Engineer: The target is the carboxypeptidase regulatory-like domain-containing protein from Conchiformibius steedae: MSLRLPRRAAVSSRYSGRGYIAGTGAGIVTVNGIPARRKIYLYDCASMRCVRSTWSAADGTYRLSHLDHRRDYLLLARDYKGEYEPVAYDFVRPKVDSG

The starting antibody Fv, numbered sequentially along each chain, is: VH: QVQLTESGPGLVAPSQSLSITCTVSGFSLTSYFVHWVRQPPGKGLEWLVVIFANGSAFYNSALKSRLSISKDNSKSQVFLKMNSLQTDDTAMYYCARLGEENYWGQGTTLTVSS VL: DIELTQSPATLSVTPGDSVSLSCRASQSVSTYLHWYQQKSHESPRLLIKYASTLDSGIPSRFSGSGSGTDFTLSINSVETEDFGMYFCQQSAGLPYTFGGGTKLEIK

Predicted starting complex, target first:
């Protein structure tokens, strides 16, 4: 049985807030170590609902903004061309801007 | 505390080569990119090149034939080289860490004059 | 390359006025657009990152909006320290590119 994850983000205020998840430097999206533009999906760990999606920039950086920072998320970066395996990061907690 | 500091020759004759060093502190070159950006006097900003954490690079295509970038992770130094200098390469040269937190060096002036 | 077109080229205002600066991208940059201030003989200073997020230490009179191709930097009640050059910059594509700038000057 294959597991299928939703890829369309549901709009809900319960996932909204002041938090962000960003990939910069060593945390960027890469393919075989080369920075790459990939579709990123963010899932609430508790419900497994897709709450956000974005494309990484050409240099592999990304930012997912306006997140409820009190939740843990699963981040999935996917090669929609099917050439490379997806990369997942579990239990990602958003940061809040100190500003 | 994150700092970037450029050092270069100041004055260089046309057709010669340039080498500018960016010395960084407060972060590892294995974790963050470094960008080079230049600004001719009284003009806007021109992005030149990035060196990625893994050492690969992407160059501004207009300058790619004359630019090279490298780094020494253990010395926290990034090196920019430019060949075949002309007077229109006269500019302030900045190194910068760009991203969620943004840090610029103070810049080093390059004047290309005979 | 993604071209950024800033307008107007110059804004002449009196302190206390509110102003908006425009940046338009030749193709979508999503929210990967950033705003800088630069005063004479200084390095650029980041104001707004990712279209609308204020950088740490930047006064709340600055705000940013937009996504895709059209972006705005707003300054509510300009102060004398705000005069100088303003640049937008995109990080969606390589090479990174900057707009030509808007000069904010005293009327």
């Amino acid at each position: 049985m294959s597991l299928r994850l939703p890829r369309r983000a549901a709009v809900s205020s319960r996932y909204s807030g002041r938090g962000y998840i960003a990939g910069t430097g060593a945390g960027i999206v890469t393919v075989n170590g080369i920075p790459a533009r990939r579709k990123i999906y963010l899932y609430d760990c508790a419900s497994m609902r897709c709450v956000r999606s974005t494309w990484s920039a050409a240099d592999g950086t990304y930012r997912l903004s306006h997140l409820d920072h009190r939740r843990d998320y699963l981040l999935l970066a996917r090669d929609y061309k099917g050439e490379y395996e997806p990369v997942a990061y579990d239990f990602v907690r958003p940061k809040v801007d100190s500003g | 505390q994150v700092q970037l500091t450029e050092s270069g020759p100041g004055l260089v004759a046309p057709s010669q080569s340039l080498s500018i060093t960016c010395t960084v502190s407060g972060f590892s070159l294995t974790s963050y990119f470094v960008h080079w950006v230049r600004q001719p006097p009284g003009k806007g900003l021109e992005w030149l090149v990035v060196i990625f954490a893994n050492g690969s690079a992407f160059y501004n295509s207009a300058l790619k034939s004359r630019l090279s970038i490298s780094k020494d992770n253990s010395k926290s130094q990034v090196f920019l080289k430019m060949n075949s200098l002309q007077t229109d390469d006269t500019a302030m040269y900045y190194c910068a860490r760009l991203g969620e937190e943004n840090y610029w060096g103070q810049g080093t002036t390059l004047t290309v004059s005979s | 390359d993604i071209e950024l077109t800033q307008s107007p080229a110059t804004l002449s205002v009196t302190p206390g006025d509110s102003v908006s600066l425009s940046c338009r991208a030749s193709q979508s940059v999503s929210t990967y657009l950033h705003w800088y201030q630069q005063k004479s003989h200084e390095s650029p200073r980041l104001l707004i990152k990712y279209a609308s997020t204020l950088d740490s230490g930047i006064p709340s009179r600055f705000s940013g909006s937009g996504s895709g191709t059209d972006f705005t930097l707003s300054i509510n009640s300009v102060e004398t320290e705000d005069f100088g050059m303003y640049f937008c910059q995109q990080s969606a594509g390589l090479p990174y590119t900057f707009g030509g700038g808007t000069k904010l000057e005293i009327k």

Analyst: All structures and binding effects here are model predictions, not experimental findings.

Engineer: The first step puts tyrosine in place of light Ala92, whose backbone hydrogen-bonds to the target's Ala58. Is that favourable?

Analyst: Yes, strongly favourable in the prediction, and this becomes the parent sequence. Tyr92 keeps that bond, adds one to the target's Arg37, and lies against Arg37, Trp55 and Ala57. The ring probably covers surface that a methyl group cannot reach.

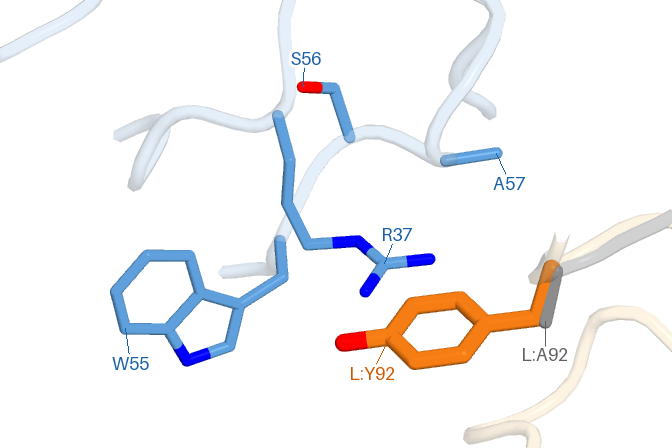
Tyrosine in place of light Ala92 near the target's Arg37 and Trp55, with the old side chain gray, the new orange and target residues blue. Throughout, dashed lines are the polar contacts of just the one model drawn; the text follows the consensus of the predictions, so the two can differ.

Engineer: Classify leucine in place of heavy Ser31, tyrosine in place of heavy Ala53 and tryptophan in place of light Tyr92. Ser31 bonds backbone to backbone with the target's Ala26; Ala53 grazes Gly25 and Ala26.

Analyst: Affinity-enhancing, as modelled, so all three join the parent sequence. Leu31 and Trp92 keep their predecessors' contacts, while Tyr53 settles against the target's Gly25, Ala26 and Ile28. That added packing may help, though no mutation is isolated.

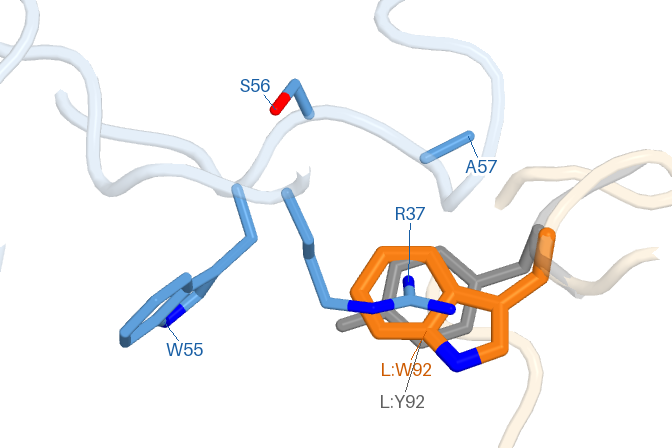
Tryptophan in place of light Tyr92, beside the target's Arg37, Trp55 and Ala57.

Engineer: How does binding shift with isoleucine in place of both light Tyr32 and light Thr53? Tyr32 hydrogen-bonds to the target's Trp55 backbone and touches Ala57 and Tyr62; Thr53 brushes Arg63 and Asp97.

Analyst: Predicted binding shifts sharply downward. Ile32 meets the target's Trp55 and Ala57 without the hydrogen bond, and Ile53 meets Arg63. The binder moves, breaking heavy Leu31's bond to Ala26, so Tyr32 may help fix its orientation.

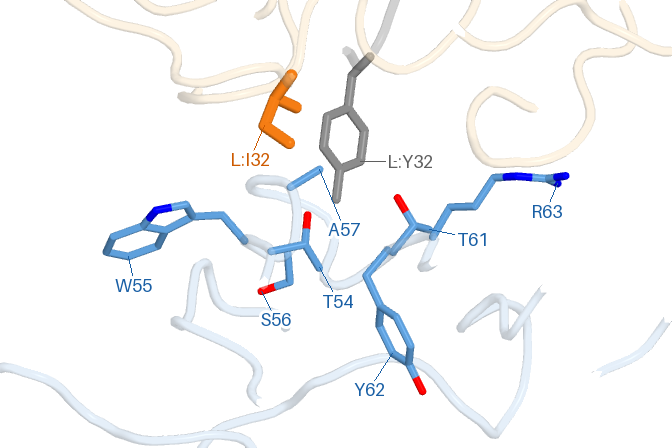
Isoleucine in place of light Tyr32, near the target's Trp55, Ala57 and Tyr62.

Engineer: Is it favourable to put glutamine in place of heavy Phe33, tyrosine in place of light Lys49 and glutamine in place of light Tyr50? Phe33 touches the target's Gly25, Ile28 and Asp59; Lys49 sits near the like-charged Arg63, which Tyr50 contacts.

Analyst: No, it is predicted to be unfavourable. Gln33 retains only the target's Gly25, while Tyr49 and Gln50 both touch Arg63. Any relief of charge repulsion seems outweighed, but the responsible mutation is unclear.

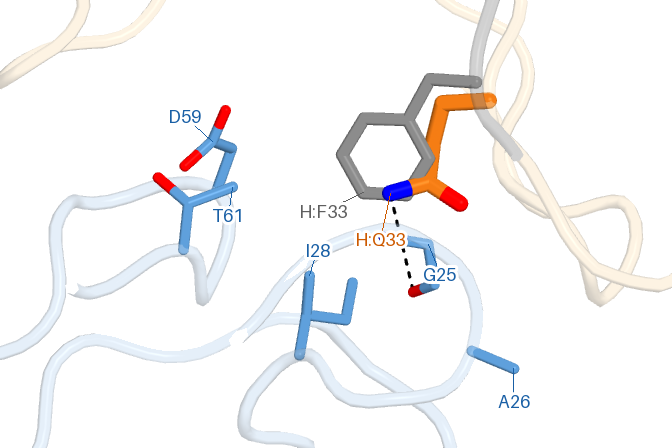
Glutamine in place of heavy Phe33, near the target's Gly25, Ile28 and Asp59.

Engineer: Classify, on the light chain, alanine in place of Ser56, methionine in place of Leu94 and threonine in place of Tyr96. Ser56 skims the target's C-terminus, Leu94 rests on Ala58 and Asp59, and Tyr96 hydrogen-bonds to Asp59.

Analyst: Computed as roughly neutral, so the parent sequence stays. Ala56 remains peripheral, Met94 keeps leucine's contacts, and Thr96 has no stable partner. The bond to the target's Asp59 appears dispensable.

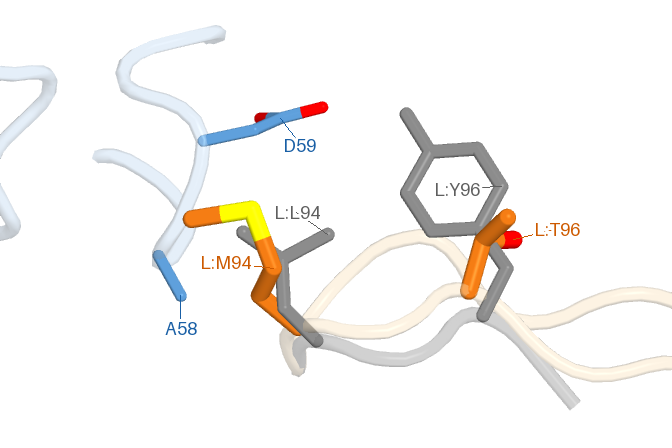
Methionine in place of light Leu94 and threonine in place of light Tyr96, by the target's Ala58 and Asp59.

Engineer: How does binding shift with phenylalanine in place of light Tyr32, which bonds to the target's Trp55, and histidine in place of light Leu94, which touches Ala58 and Asp59?

Analyst: It shifts downward in the model. His94 keeps those contacts. Phe32 lies against the target's Ala57, Thr61 and Tyr62 but has no hydroxyl for Trp55. That is the likelier cost, though histidine may contribute.

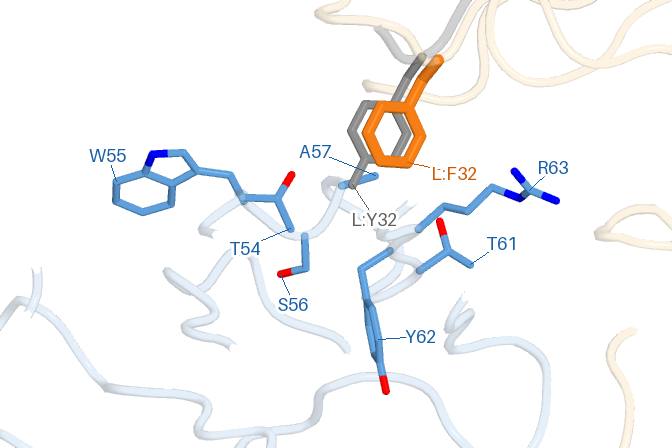
Phenylalanine in place of light Tyr32, near the target's Trp55, Ala57 and Tyr62.

Engineer: Take tyrosine in place of heavy Phe33, tryptophan in place of light Tyr32 and serine in place of light Leu94. The old residues' target partners include Ile28, Trp55 and Ala58, respectively. Is this favourable?

Analyst: No, it is predicted to be strongly unfavourable. No reliable bound arrangement emerges, so contacts cannot explain it. Crowding by the larger aromatics is only a possibility.

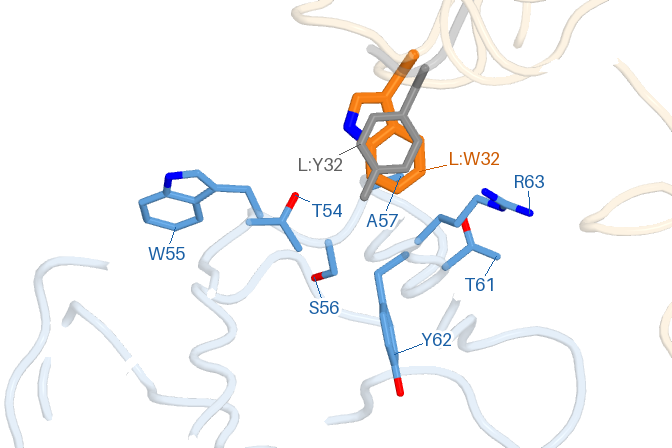
Tryptophan in place of light Tyr32, overlaid on the earlier pose near the target's Trp55 and Tyr62.

Engineer: Classify arginine in place of heavy Phe52, histidine in place of heavy Asn54 and alanine in place of the peripheral light Ser56. Phe52 contacts the target's Pro35 and Asp59; Asn54 hydrogen-bonds to the Gly33 backbone.

Analyst: Strongly affinity-reducing by prediction, with no dependable placement on the target. Ala56 was part of a neutral step, so suspicion falls on the heavy mutations. Arginine may be a poor substitute for a ring against proline.

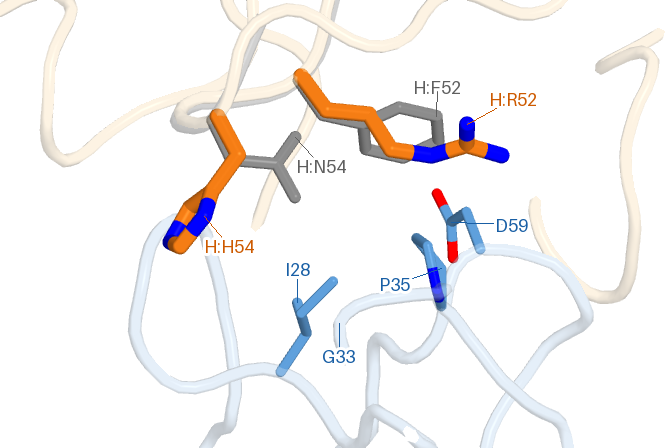
Arginine in place of heavy Phe52 and histidine in place of heavy Asn54, overlaid on the earlier pose near the target's Gly33, Pro35 and Asp59.

Engineer: How does binding shift with tyrosine in place of heavy Leu31 and alanine in place of heavy Phe33? Leu31 offers the target's Ala26 a backbone bond; Phe33 touches Gly25, Ile28 and Asp59.

Analyst: Predicted binding shifts upward, and both enter the parent sequence. Tyr31 keeps the bond and lies against the target's Gly25 and Ala26. Ala33 makes no lasting contact, but heavy Phe52 now reaches Ile28. Neighbouring rings may cover for Phe33, though the two mutations' effects cannot be separated.

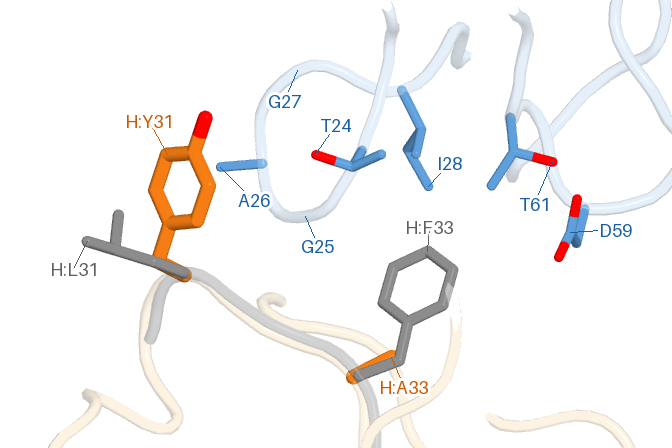
Tyrosine in place of heavy Leu31 and alanine in place of heavy Phe33, near the target's Gly25, Ala26 and Ile28.

Engineer: Is it favourable to put leucine in place of heavy Tyr31, tryptophan in place of light Tyr32 and aspartate in place of light Trp92? Their target partners include Gly25 for Tyr31, the Trp55 backbone for Tyr32, and Arg37, Trp55 and Ala57 for Trp92.

Analyst: No, unfavourable as computed. Asp92 forms a salt bridge with the target's Arg37 but gives up the ring's packing. Leu31 keeps only its backbone bond, and Trp32 lacks the bond to Trp55. The charge pair apparently cannot offset these losses.

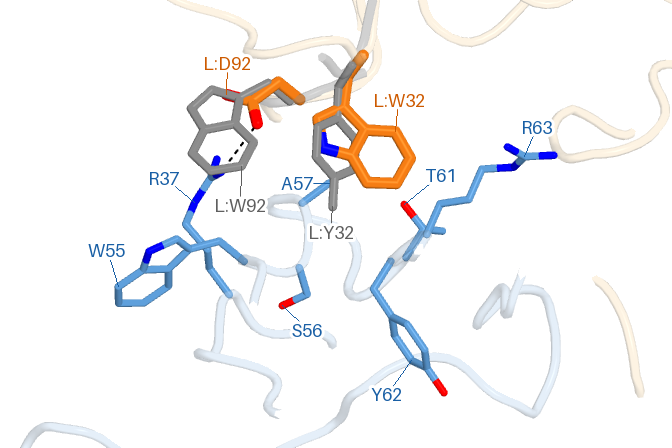
Tryptophan in place of light Tyr32 and aspartate in place of light Trp92, near the target's Arg37, Trp55 and Tyr62.

Engineer: Classify serine in place of heavy Glu100 with tyrosine in place of light Trp92. Glu100 forms a salt bridge with the target's Arg63 and touches Tyr20, Ala22 and Thr24; Trp92 covers Arg37, Trp55 and Ala57.

Analyst: Affinity-reducing in the model. Ser100 manages only a hydrogen bond to the target's Arg63, and Tyr92 misses Trp55. Since Tyr92 served well earlier, losing glutamate's charge and reach probably matters more.

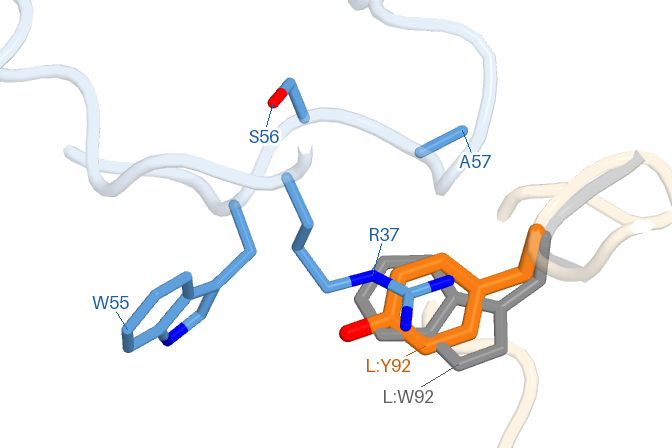
Tyrosine in place of light Trp92, beside the target's Arg37, Trp55 and Ala57.

Engineer: How does binding shift with asparagine in place of heavy Tyr53, which rests on the target's Ala26 and Ile28, and leucine in place of light Ser91, which grazes Ala57 and Asp59?

Analyst: It is expected to shift steeply downward. Asn53 only brushes the target's Ala26, and Leu91 hardly reaches Ala57. Lost nonpolar packing at Ile28 is a plausible cause, though leucine's bulk may also hurt.

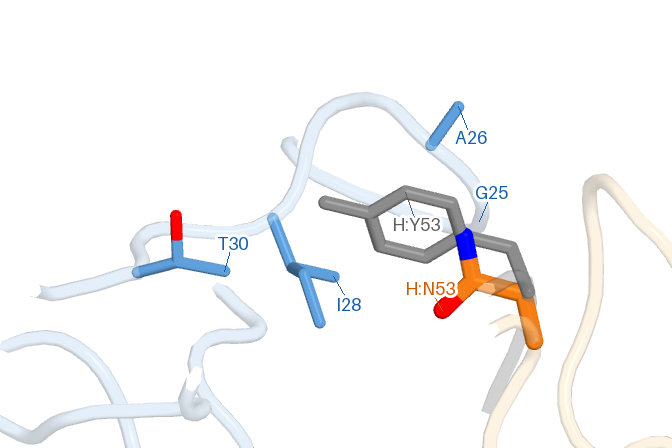
Asparagine in place of heavy Tyr53, near the target's Ala26 and Ile28.

Engineer: Is glutamate in place of heavy Tyr53 favourable alongside tyrosine in place of heavy Glu100? The old residues cover the target's Ile28 and pair with its Arg63, respectively.

Analyst: No, the prediction is strongly unfavourable and yields no trustworthy pose. Putting a charge by a nonpolar patch while removing arginine's counter-charge could explain it, but there are no contacts to check.

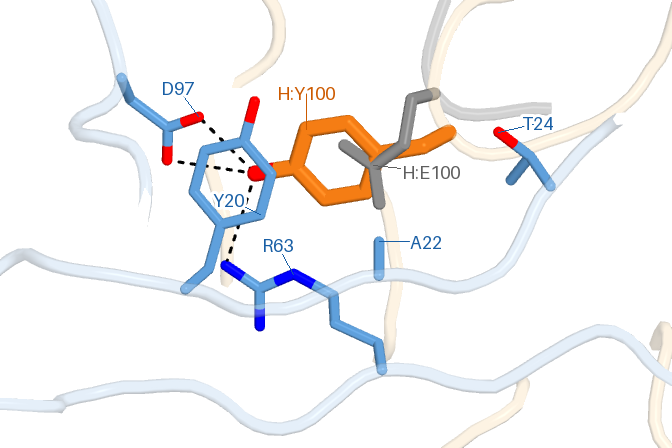
Tyrosine in place of heavy Glu100, with the target's Tyr20, Ala22 and Arg63.

Engineer: Classify asparagine in place of light Leu94, which lies against the target's Ala58 and Asp59.

Analyst: About neutral in the prediction, leaving the parent sequence unchanged. Asn94 just skims the target's Ala58, while heavy Phe58 gains contact with Pro35 and Asp59, perhaps compensating.

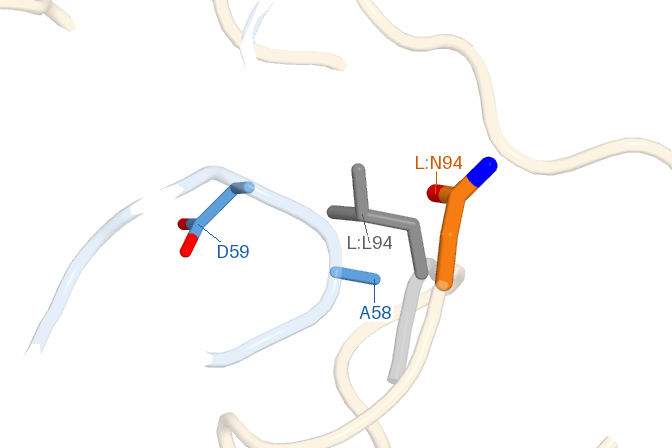
Asparagine in place of light Leu94, by the target's Ala58 and Asp59.

Engineer: How does binding shift with serine in place of heavy Tyr53, which contacts the target's Ala26 and Ile28, and tryptophan in place of light Tyr50, which contacts Arg63?

Analyst: Modelled binding shifts downward. Trp50 still meets the target's Arg63, but Ser53 holds nothing steadily. Heavy Tyr31 also leaves Gly25 and heavy Phe52 leaves Ile28, suggesting Tyr53 supports its neighbours, although tryptophan could share the blame.

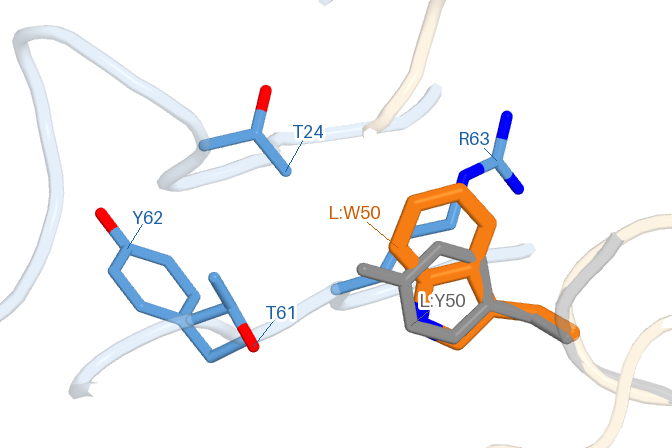
Tryptophan in place of light Tyr50, near the target's Thr61 and Arg63.

Engineer: Is phenylalanine in place of light Tyr96 favourable? The tyrosine touches and hydrogen-bonds to the target's Asp59.

Analyst: Neither favourable nor harmful, by prediction, so it is not kept. Phe96 preserves the contact without the bond, again suggesting this hydroxyl adds little.

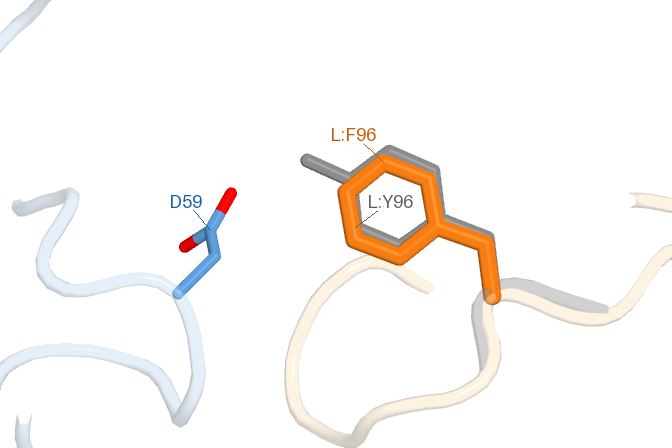
Phenylalanine in place of light Tyr96, beside the target's Asp59.

Engineer: Classify leucine in place of heavy Asn54, phenylalanine in place of light Tyr32 and leucine in place of light Tyr96. The old residues hydrogen-bond to the target's Gly33, Trp55 and Asp59, respectively.

Analyst: Computed as affinity-reducing. All three bonds disappear: Leu54 rests on the target's Gly33, Phe32 on Ala57 and Tyr62, and Leu96 has no firm partner. Given the tolerance at light 96, the other two losses probably matter more.

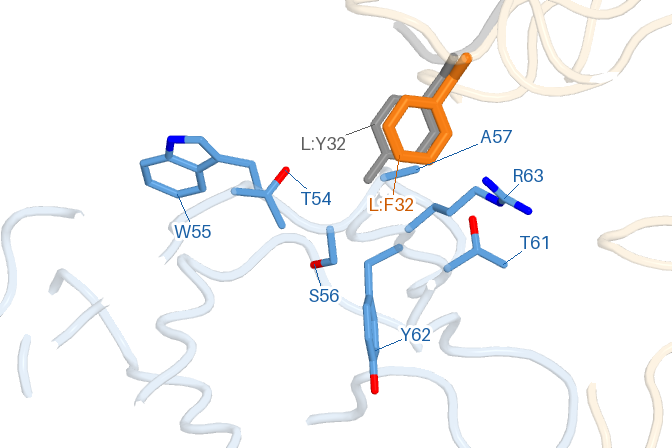
Phenylalanine in place of light Tyr32, with the target's Trp55, Ala57 and Tyr62.

Engineer: How does binding shift with tryptophan in place of light Leu94, which touches the target's Ala58 and Asp59?

Analyst: Predicted binding does not appreciably shift. Trp94 touches the same residues, so its extra bulk seems to find little more to cover.

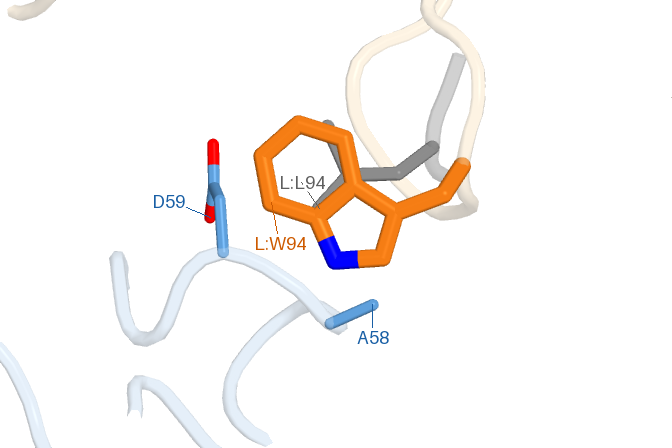
Tryptophan in place of light Leu94, by the target's Ala58 and Asp59.

Engineer: Which design is best overall?

Analyst: The parent sequence from step nine, with heavy Tyr31, Ala33 and Tyr53 and light Trp92. It has a confidently modelled interface and is predicted to bind far better than the start: VH: QVQLTESGPGLVAPSQSLSITCTVSGFSLTYYAVHWVRQPPGKGLEWLVVIFYNGSAFYNSALKSRLSISKDNSKSQVFLKMNSLQTDDTAMYYCARLGEENYWGQGTTLTVSS VL: DIELTQSPATLSVTPGDSVSLSCRASQSVSTYLHWYQQKSHESPRLLIKYASTLDSGIPSRFSGSGSGTDFTLSINSVETEDFGMYFCQQSWGLPYTFGGGTKLEIK

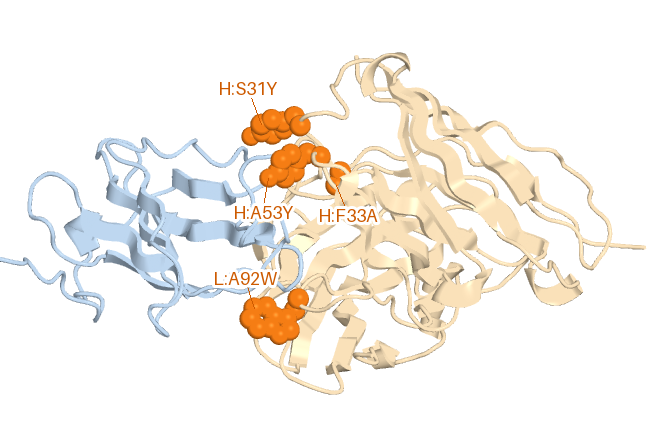
The final complex, with the target pale blue, the binder pale orange and side chains differing from the start as orange spheres.

Engineer: What does this target want from a binder?

Analyst: The predictions favour a large aromatic at light 92, over the target's Arg37, Trp55 and Ala57; that is the only gain traced to a single mutation. They also favour rings at heavy 31, 52 and 53, covering the target's Gly25, Ala26, Ile28 and Pro35, with alanine sufficing at heavy 33.

The polar partners worth keeping appear to be light Tyr32 for the target's Trp55 backbone, heavy Asn54 for its Gly33 backbone and heavy Glu100 for its Arg63. Light 94 and 96 tolerate several side chains. Combined mutations leave individual blame uncertain, but the predictions argue against replacing light Tyr32, putting small polar or charged residues at heavy 53, removing the acid at heavy 100, or trading the ring at light 92 for a salt bridge.